# Fitting a Nanobody to a Ubiquitin-like Domain

An exposed protein strand poses a double chemical problem: its backbone offers hydrogen bonds that require alignment, while its side chains offer surfaces that require a matching shape. Here the strand belongs to a ubiquitin-like domain-containing protein from Pentapetalae, a group of flowering plants, and the binder is a nanobody. All structures and outcomes are computed, not measured.

Target: MSQSSRPNSPDDQTAMYIRVKRNKITYFVTCVPSETILQIKEKLQELIDQPVNDQRLILMPNREVLDDSKSLADQKVENDAVVALTLRKDDNEFEDVNITRPTDYSPSPDGGSNW

Starting nanobody: QVQLVESGGGLVQAGGSLRLSCAASGFTSGILEMHWYRQAPGKEREWVAAIFAELDQRHYADSVKGRFTISRDNAKNTVYLQMNSLKPEDTAVYYCNVLARASPGIYASYWGQGTQVTVSA

Computed backbone of the complex, before any changes:
């Protein structure tokens, strides 16, 4: 039974993106709201050569650690969300979040200047 | 592995010229856009110019049109900003930014360290 004020399923398959940030790099990861965090980590594994178990994704600014088994939608990860990436260190602990920001400045959203 | 290195900044008198360079290394392919931004002391970083790999399209902020020219040397993977008729208000740290396709479904934005341009009256 749905308690939503919008009974139809919103665009769970509508293309979106998230900004996965680590250091001076932003990855704009194309995805859909129904994807799980595990699936996002699998995409990143191929790109950055870091196994899924060594990745931790943290929704900013609230610093909520994202659960691998839940979807982006279930965890309220919306389009254009900022997600910090930290990697597991040699001592089995994760890095501290370090997403030092040059201000992302776009002259036009349609221009793709920071995308 | 990916690295952007800006150079060519310096001190110049108003009316003078400088040529900035941004050398991009570690990119195998997939550079889509190359941009220059600048940040003056106490101000927000602002966009200056862009060159798009597709069709070699070039765009400029109104404040620099007619004075600045962006260009690219594909063989060197380097973007240039030729700055003519410089004014004191052009004084800023200039940053290179590259947008590239990193893998299917993933794009990445990379920033350089910046190069200082100072235009004296």
């Amino acid at each position: 039974m749905s308690q939503s004020s919008r009974p139809n399923s919103p665009d769970d398959q509508t293309a979106m993106y998230i900004r996965v940030k680590r250091n001076k790099i932003t990855y704009f990861v194309t995805c859909v709201p129904s994807e799980t965090i595990l699936q996002i980590k699998e995409k990143l594994q191929e790109l950055i050569d870091q196994p899924v178990n060594d990745q931790r994704l943290i929704l900013m600014p609230n610093r909520e650690v994202l659960d691998d088994s839940k979807s982006l939608a279930d965890q309220k990860v919306e389009n254009d969300a900022v997600v910090a990436l930290t990697l597991r260190k040699d001592d089995n602990e994760f890095e501290d979040v370090n997403i030092t920001r040059p201000t992302d400045y776009s002259p036009s959203p349609d221009g793709g200047s920071n995308w | 592995q990916v690295q952007l290195v800006e150079s060519g900044g310096g001190l110049v008198q108003a009316g003078g010229s400088l040529r900035l360079s941004c050398a991009a290394s570690g990119f195998t392919s997939g550079i889509l856009e190359m941009h220059w931004y600048r940040q003056a002391p106490g101000k927000e970083r602002e966009w200056v110019a862009a060159i798009f790999a597709e069709l070699d399209q070039r765009h400029y902020a109104d404040s620099v049109k007619g004075r600045f020219t962006i260009s690219r040397d594909n063989a060197k993977n380097t973007v240039y900003l030729q700055m003519n008729s410089l004014k004191p208000e052009d004084t800023a740290v200039y940053y290179c930014n590259v947008l590239a396709r990193a893998s299917p479904g993933i794009y990445a934005s990379y920033w350089g360290q910046g190069t200082q341009v100072t235009v004296s009256a």

Numbering is sequential along each chain, not by an antibody scheme. The binder's CDR3 lies along target strand I25–T30, near helix residues K43 and L47 and the tail ending in W115. Each trial mutates the current lead, initially the starting nanobody.

## Trial 1: L99S

Binder L99, in CDR3, packs against target F28 and W115. What is your call on L99S: keep, cut or indifferent?

Prediction: Cut; binding worsens sharply. No reliable pose emerges. Serine is probably too short and polar to cover these aromatic rings.

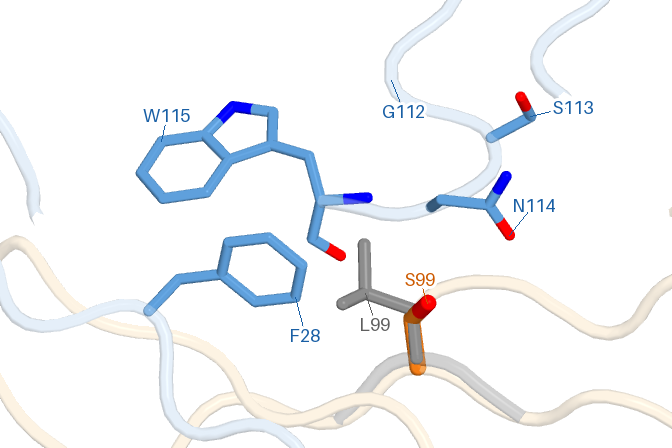
L99S overlaid on the earlier pose near target F28 and W115, with the old side chain gray, the new one orange and target residues blue. In every panel, a dashed line is a polar contact in that particular model; the text counts only contacts that most of the models share.

## Trial 2: Y107I

Binder Y107, in CDR3, pairs backbones with target F28 and rests against F28 and W115. How does Y107I affect affinity?

Prediction: Affinity falls steeply, and the pose becomes uncertain. Branched isoleucine likely cannot replace a broad, flat ring.

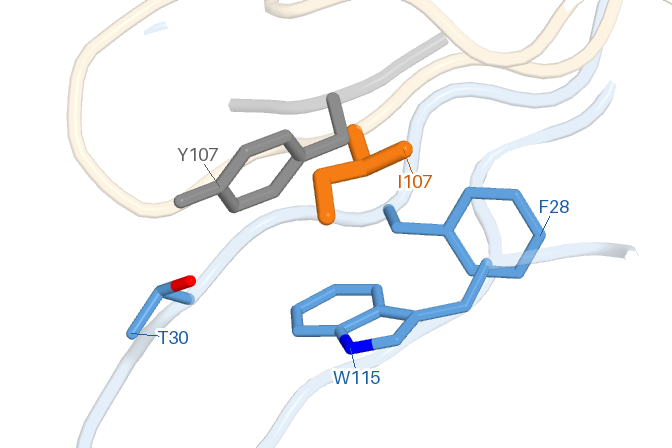
Y107I overlaid on the earlier pose near target F28, T30 and W115.

## Trial 3: I106K and A108S

In CDR3, binder I106 nestles among target Y27, V29, K43 and L47, while A108 touches Y27. Do I106K and A108S damage binding?

Prediction: They do, severely, leaving no dependable pose. Both add polarity against a largely hydrophobic patch, though their effects cannot be separated here.

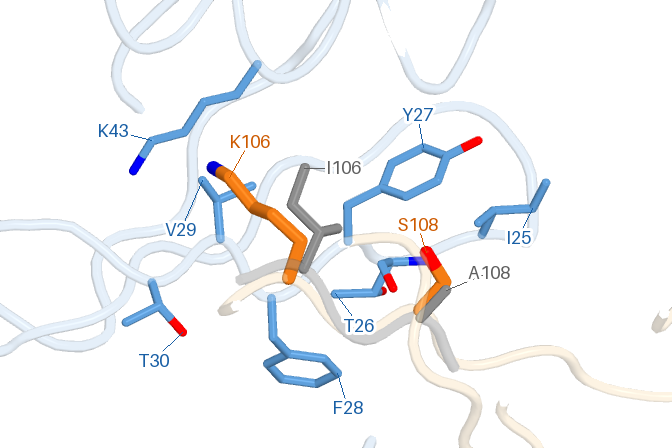
I106K and A108S overlaid on the earlier pose near target Y27, V29 and K43.

## Trial 4: A53G

Binder A53, in CDR2, has no consistent target contact. Keep, cut or indifferent on A53G?

Prediction: Indifferent; binding is flat, and the lead stands. Glycine makes no steady contact either. The pose shifts and binder W47 leaves target Y105, apparently at little cost.

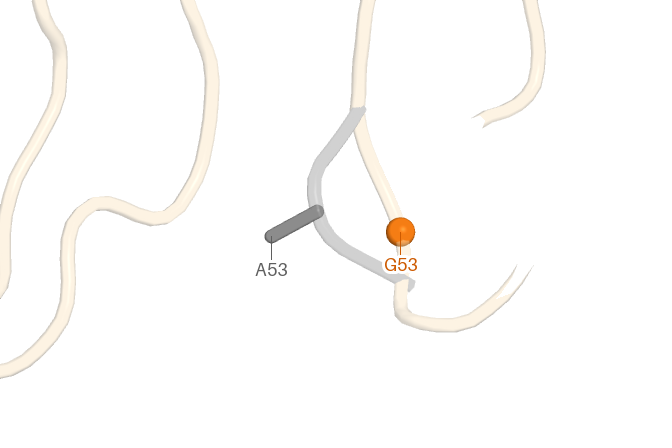
A53G, with the old binder overlaid on the new pose and no target residue close enough to draw.

## Trial 5: H35D and L99I

Binder H35, in CDR1, lacks a steady contact; L99 meets target F28 and W115. What do H35D and L99I do to affinity?

Prediction: Affinity decreases, with no trustworthy pose. The added charge, isoleucine's different branching, or both could be responsible.

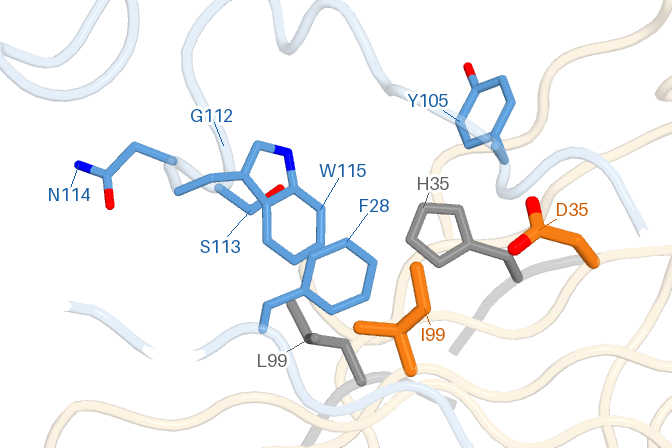
H35D and L99I near target F28, Y105 and W115.

## Trial 6: I106L and Y107M

Binder I106 occupies the patch around target Y27 and L47, and Y107 contacts F28 and W115. Do I106L and Y107M harm binding?

Prediction: They do; binding suffers badly, and the pose is unresolved. Both replacements are hydrophobic, suggesting that greasiness alone is insufficient.

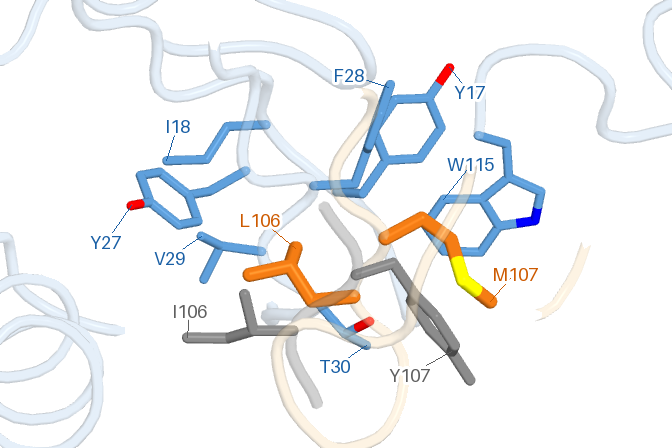
I106L and Y107M overlaid on the earlier pose near target Y27, F28, V29 and W115.

## Trial 7: E33Q and I106L

Binder E33, in CDR1, grazes target G111 and G112; I106 contacts Y27, V29, K43 and L47. Keep, cut or indifferent on E33Q with I106L?

Prediction: Cut; binding is much weaker, without a credible pose. I106L, shared with the previous trial, is a suspect, but removing E33's charge may also matter.

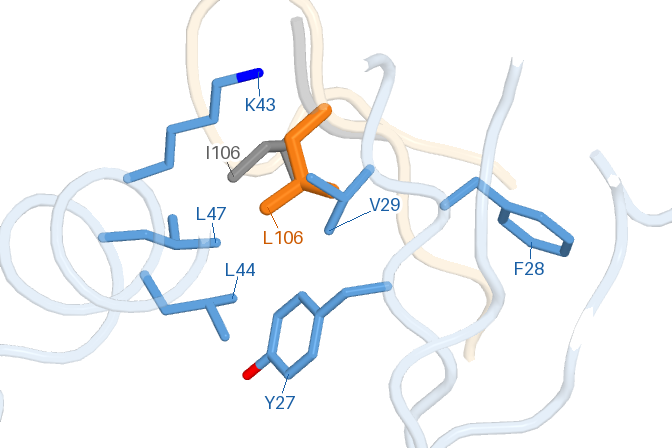
I106L overlaid on the earlier pose near target Y27, V29, K43 and L47.

## Trial 8: F52L

Binder F52, in CDR2, brushes target G111. How does F52L affect affinity?

Prediction: Affinity increases, and this becomes the current lead. L52 has no steady contact, but the pose shifts: binder H35 gains target W115, while binder W47 loses target Y105. The smaller side chain may let the tail settle differently.

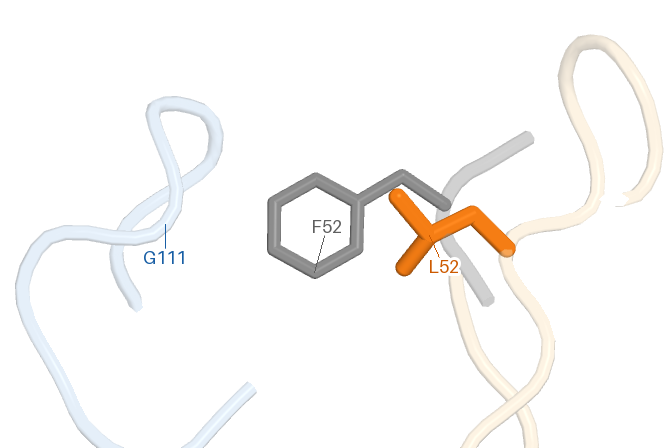
F52L near target G111.

## Trial 9: L99K

In the current lead, binder L99 packs against target W115. Does L99K damage binding?

Prediction: It doesn't; binding is stable, and the lead is unchanged. K99 only skims W115. Unlike serine, lysine has a long hydrocarbon stem, which may partly substitute for leucine.

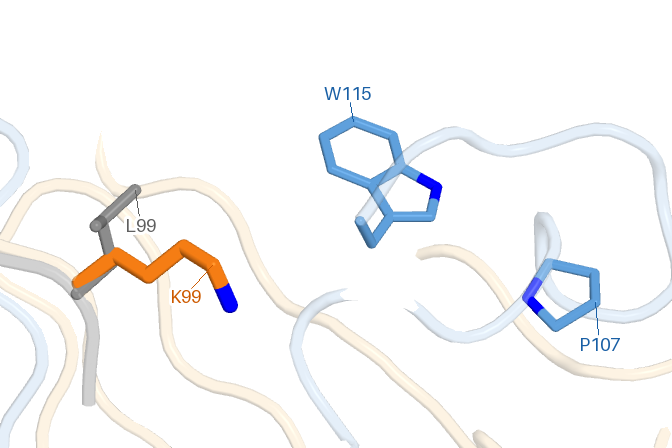
L99K near target P107 and W115.

## Trial 10: L99K and Y110A

In CDR3, binder L99 contacts target W115, and Y110 leans on target I25. Keep, cut or indifferent on L99K with Y110A?

Prediction: Keep; binding improves, and both mutations enter the current lead. K99 packs against W115, while A110 lightly touches target K24 and I25. Since L99K alone is neutral, the gain likely comes from trimming Y110, alone or in concert with lysine.

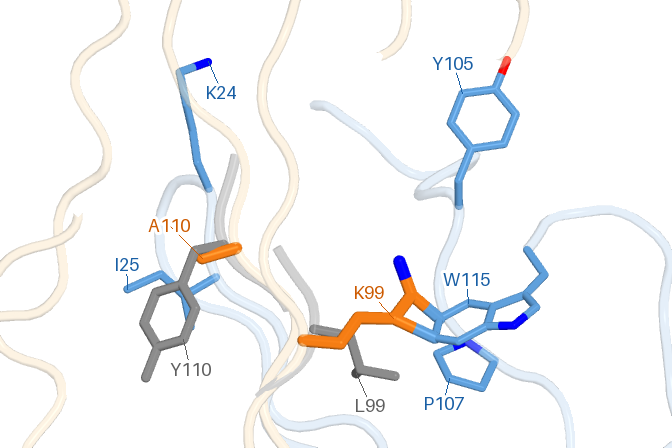
L99K and Y110A near target K24, I25 and W115.

## Trial 11: E33L

Binder E33 now makes glancing contact with target W115. What does E33L do to affinity?

Prediction: Affinity drops sharply. L33 has no steady contact. So faint a lost contact hardly explains the drop, though glutamate's polarity may suit the tail's exposed backbone.

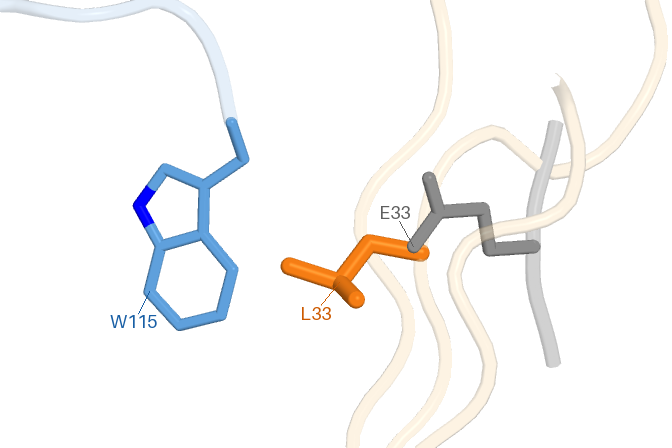
E33L near target W115.

## Trial 12: Y107A and S109A

Binder Y107 pairs backbones with target F28 and packs against W115; S109, also in CDR3, pairs with T26. Do Y107A and S109A damage binding?

Prediction: They do; binding suffers. Both backbone pairings survive in a shifted pose, and binder A109 and K99 gain contact with F28. Position 107 loses W115, a plausible cause, although neither mutation is tested alone.

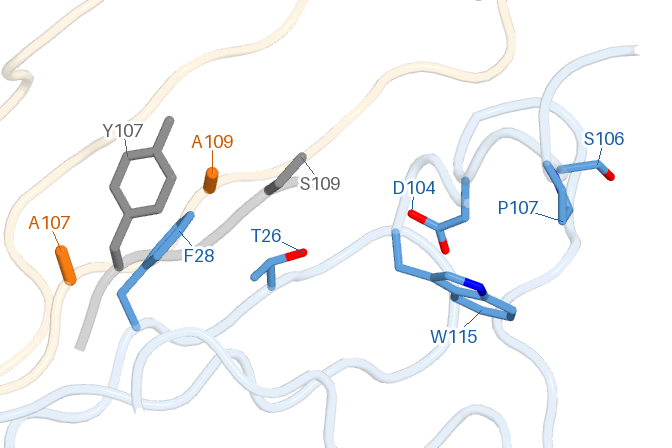
Y107A and S109A near target T26, F28 and W115.

## Trial 13: I106L

Binder I106 still sits against target Y27, V29, K43 and L47. Keep, cut or indifferent on I106L alone?

Prediction: Cut; binding worsens greatly, and no convincing pose remains. Leucine is isoleucine's isomer, so shape probably matters. Isoleucine's branch near the backbone also favors strand conformations. This mutation could account for trials 6 and 7.

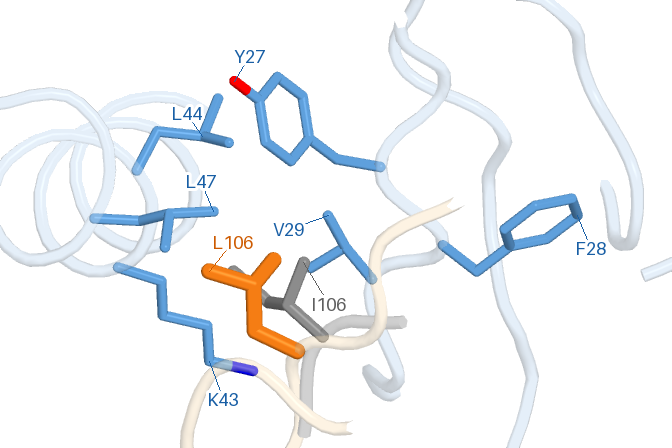
I106L near target Y27, V29, K43 and L47.

## Trial 14: I106K and S109T

Binder I106 packs between the target's strand and helix, and S109 pairs backbones with target T26. How do I106K and S109T affect affinity?

Prediction: Affinity plunges. In a different pose, K106 has no steady contact and T109 merely grazes target E46. Lysine probably suits the hydrophobic patch poorly, especially beside target K43; threonine's share is unknown.

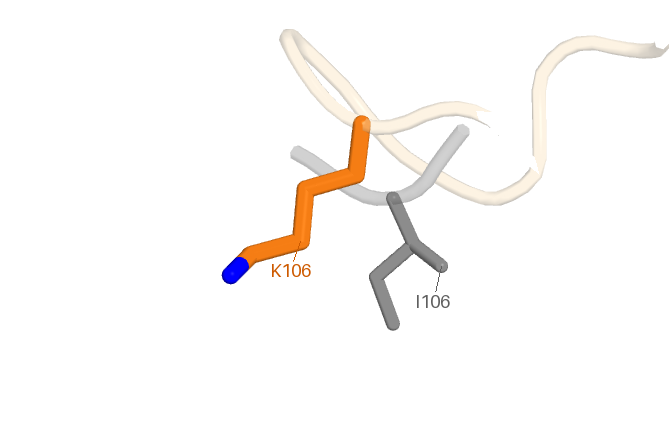
I106K, with the old binder overlaid on the new pose and no target residue close enough to draw.

## Trial 15: A102F

Binder A102, in CDR3, rests against target L47. Does A102F harm binding?

Prediction: It does; binding weakens. F102 still meets L47, but the pose shifts and binder I106 loses target Y27. Binder E33 gains packing and hydrogen bonds with target S113, apparently too little to offset the ring's disturbance.

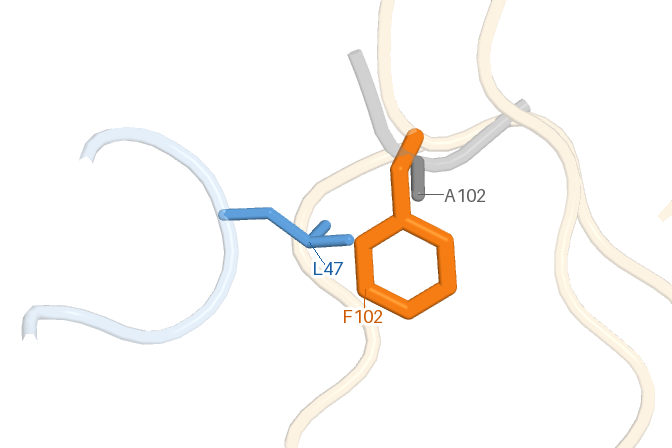
A102F near target L47.

## Trial 16: Q57S

Binder Q57, in CDR2, has no consistent target contact. Keep, cut or indifferent on Q57S?

Prediction: Keep; binding improves, giving a new lead. S57 also lacks steady contacts, so the benefit seems indirect. Binder L32 gains packing against target W115, while binder Y37 and K99 hydrogen-bond to the backbones of target P107 and W115, respectively.

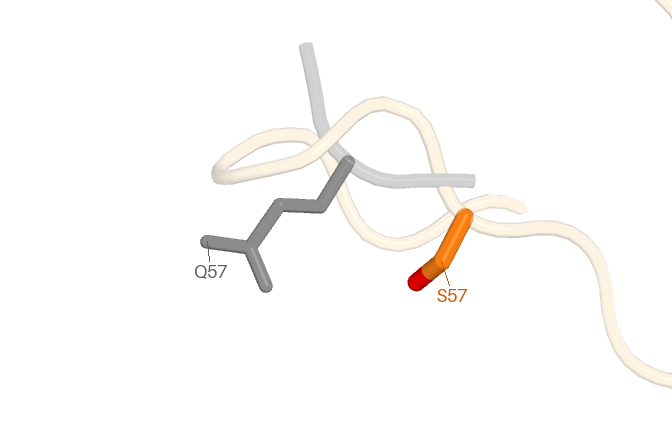
Q57S, with no target residue close enough to draw.

## What the target wants

The best design carries F52L, Q57S, L99K and Y110A, and is predicted to bind far better than the starting nanobody.

Final nanobody: QVQLVESGGGLVQAGGSLRLSCAASGFTSGILEMHWYRQAPGKEREWVAAILAELDSRHYADSVKGRFTISRDNAKNTVYLQMNSLKPEDTAVYYCNVKARASPGIYASAWGQGTQVTVSA

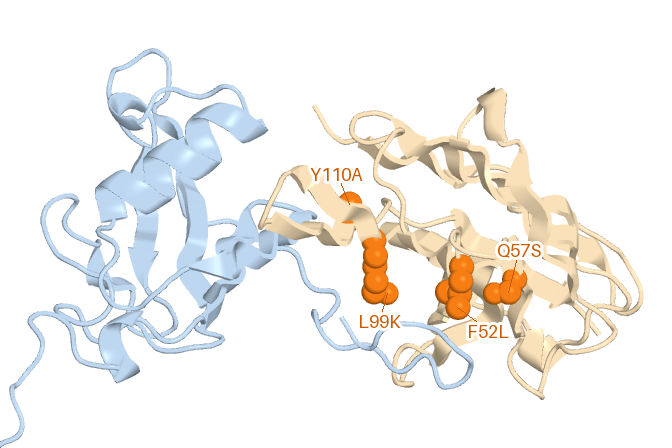
The final complex, with the target pale blue, the binder pale orange and side chains that differ from the start as orange spheres.

The predictions favor an extended binder strand, with G105, Y107, S109 and W111 pairing backbones with target T30, F28, T26 and K24. Binder position 106 needs isoleucine against target Y27, V29 and L47, with a small alanine at 102.

At the target's tail, they favor an aromatic ring at binder 107 and a long side chain at 99, both against W115, plus glutamate at 33, which hydrogen-bonds to target S113. Smaller residues suit binder 52, 57 and, alongside K99, 110.

The changes to avoid, on these predictions, are leucine or lysine at 106, loss of the ring at 107, serine at 99, leucine at 33 and bulk at 102.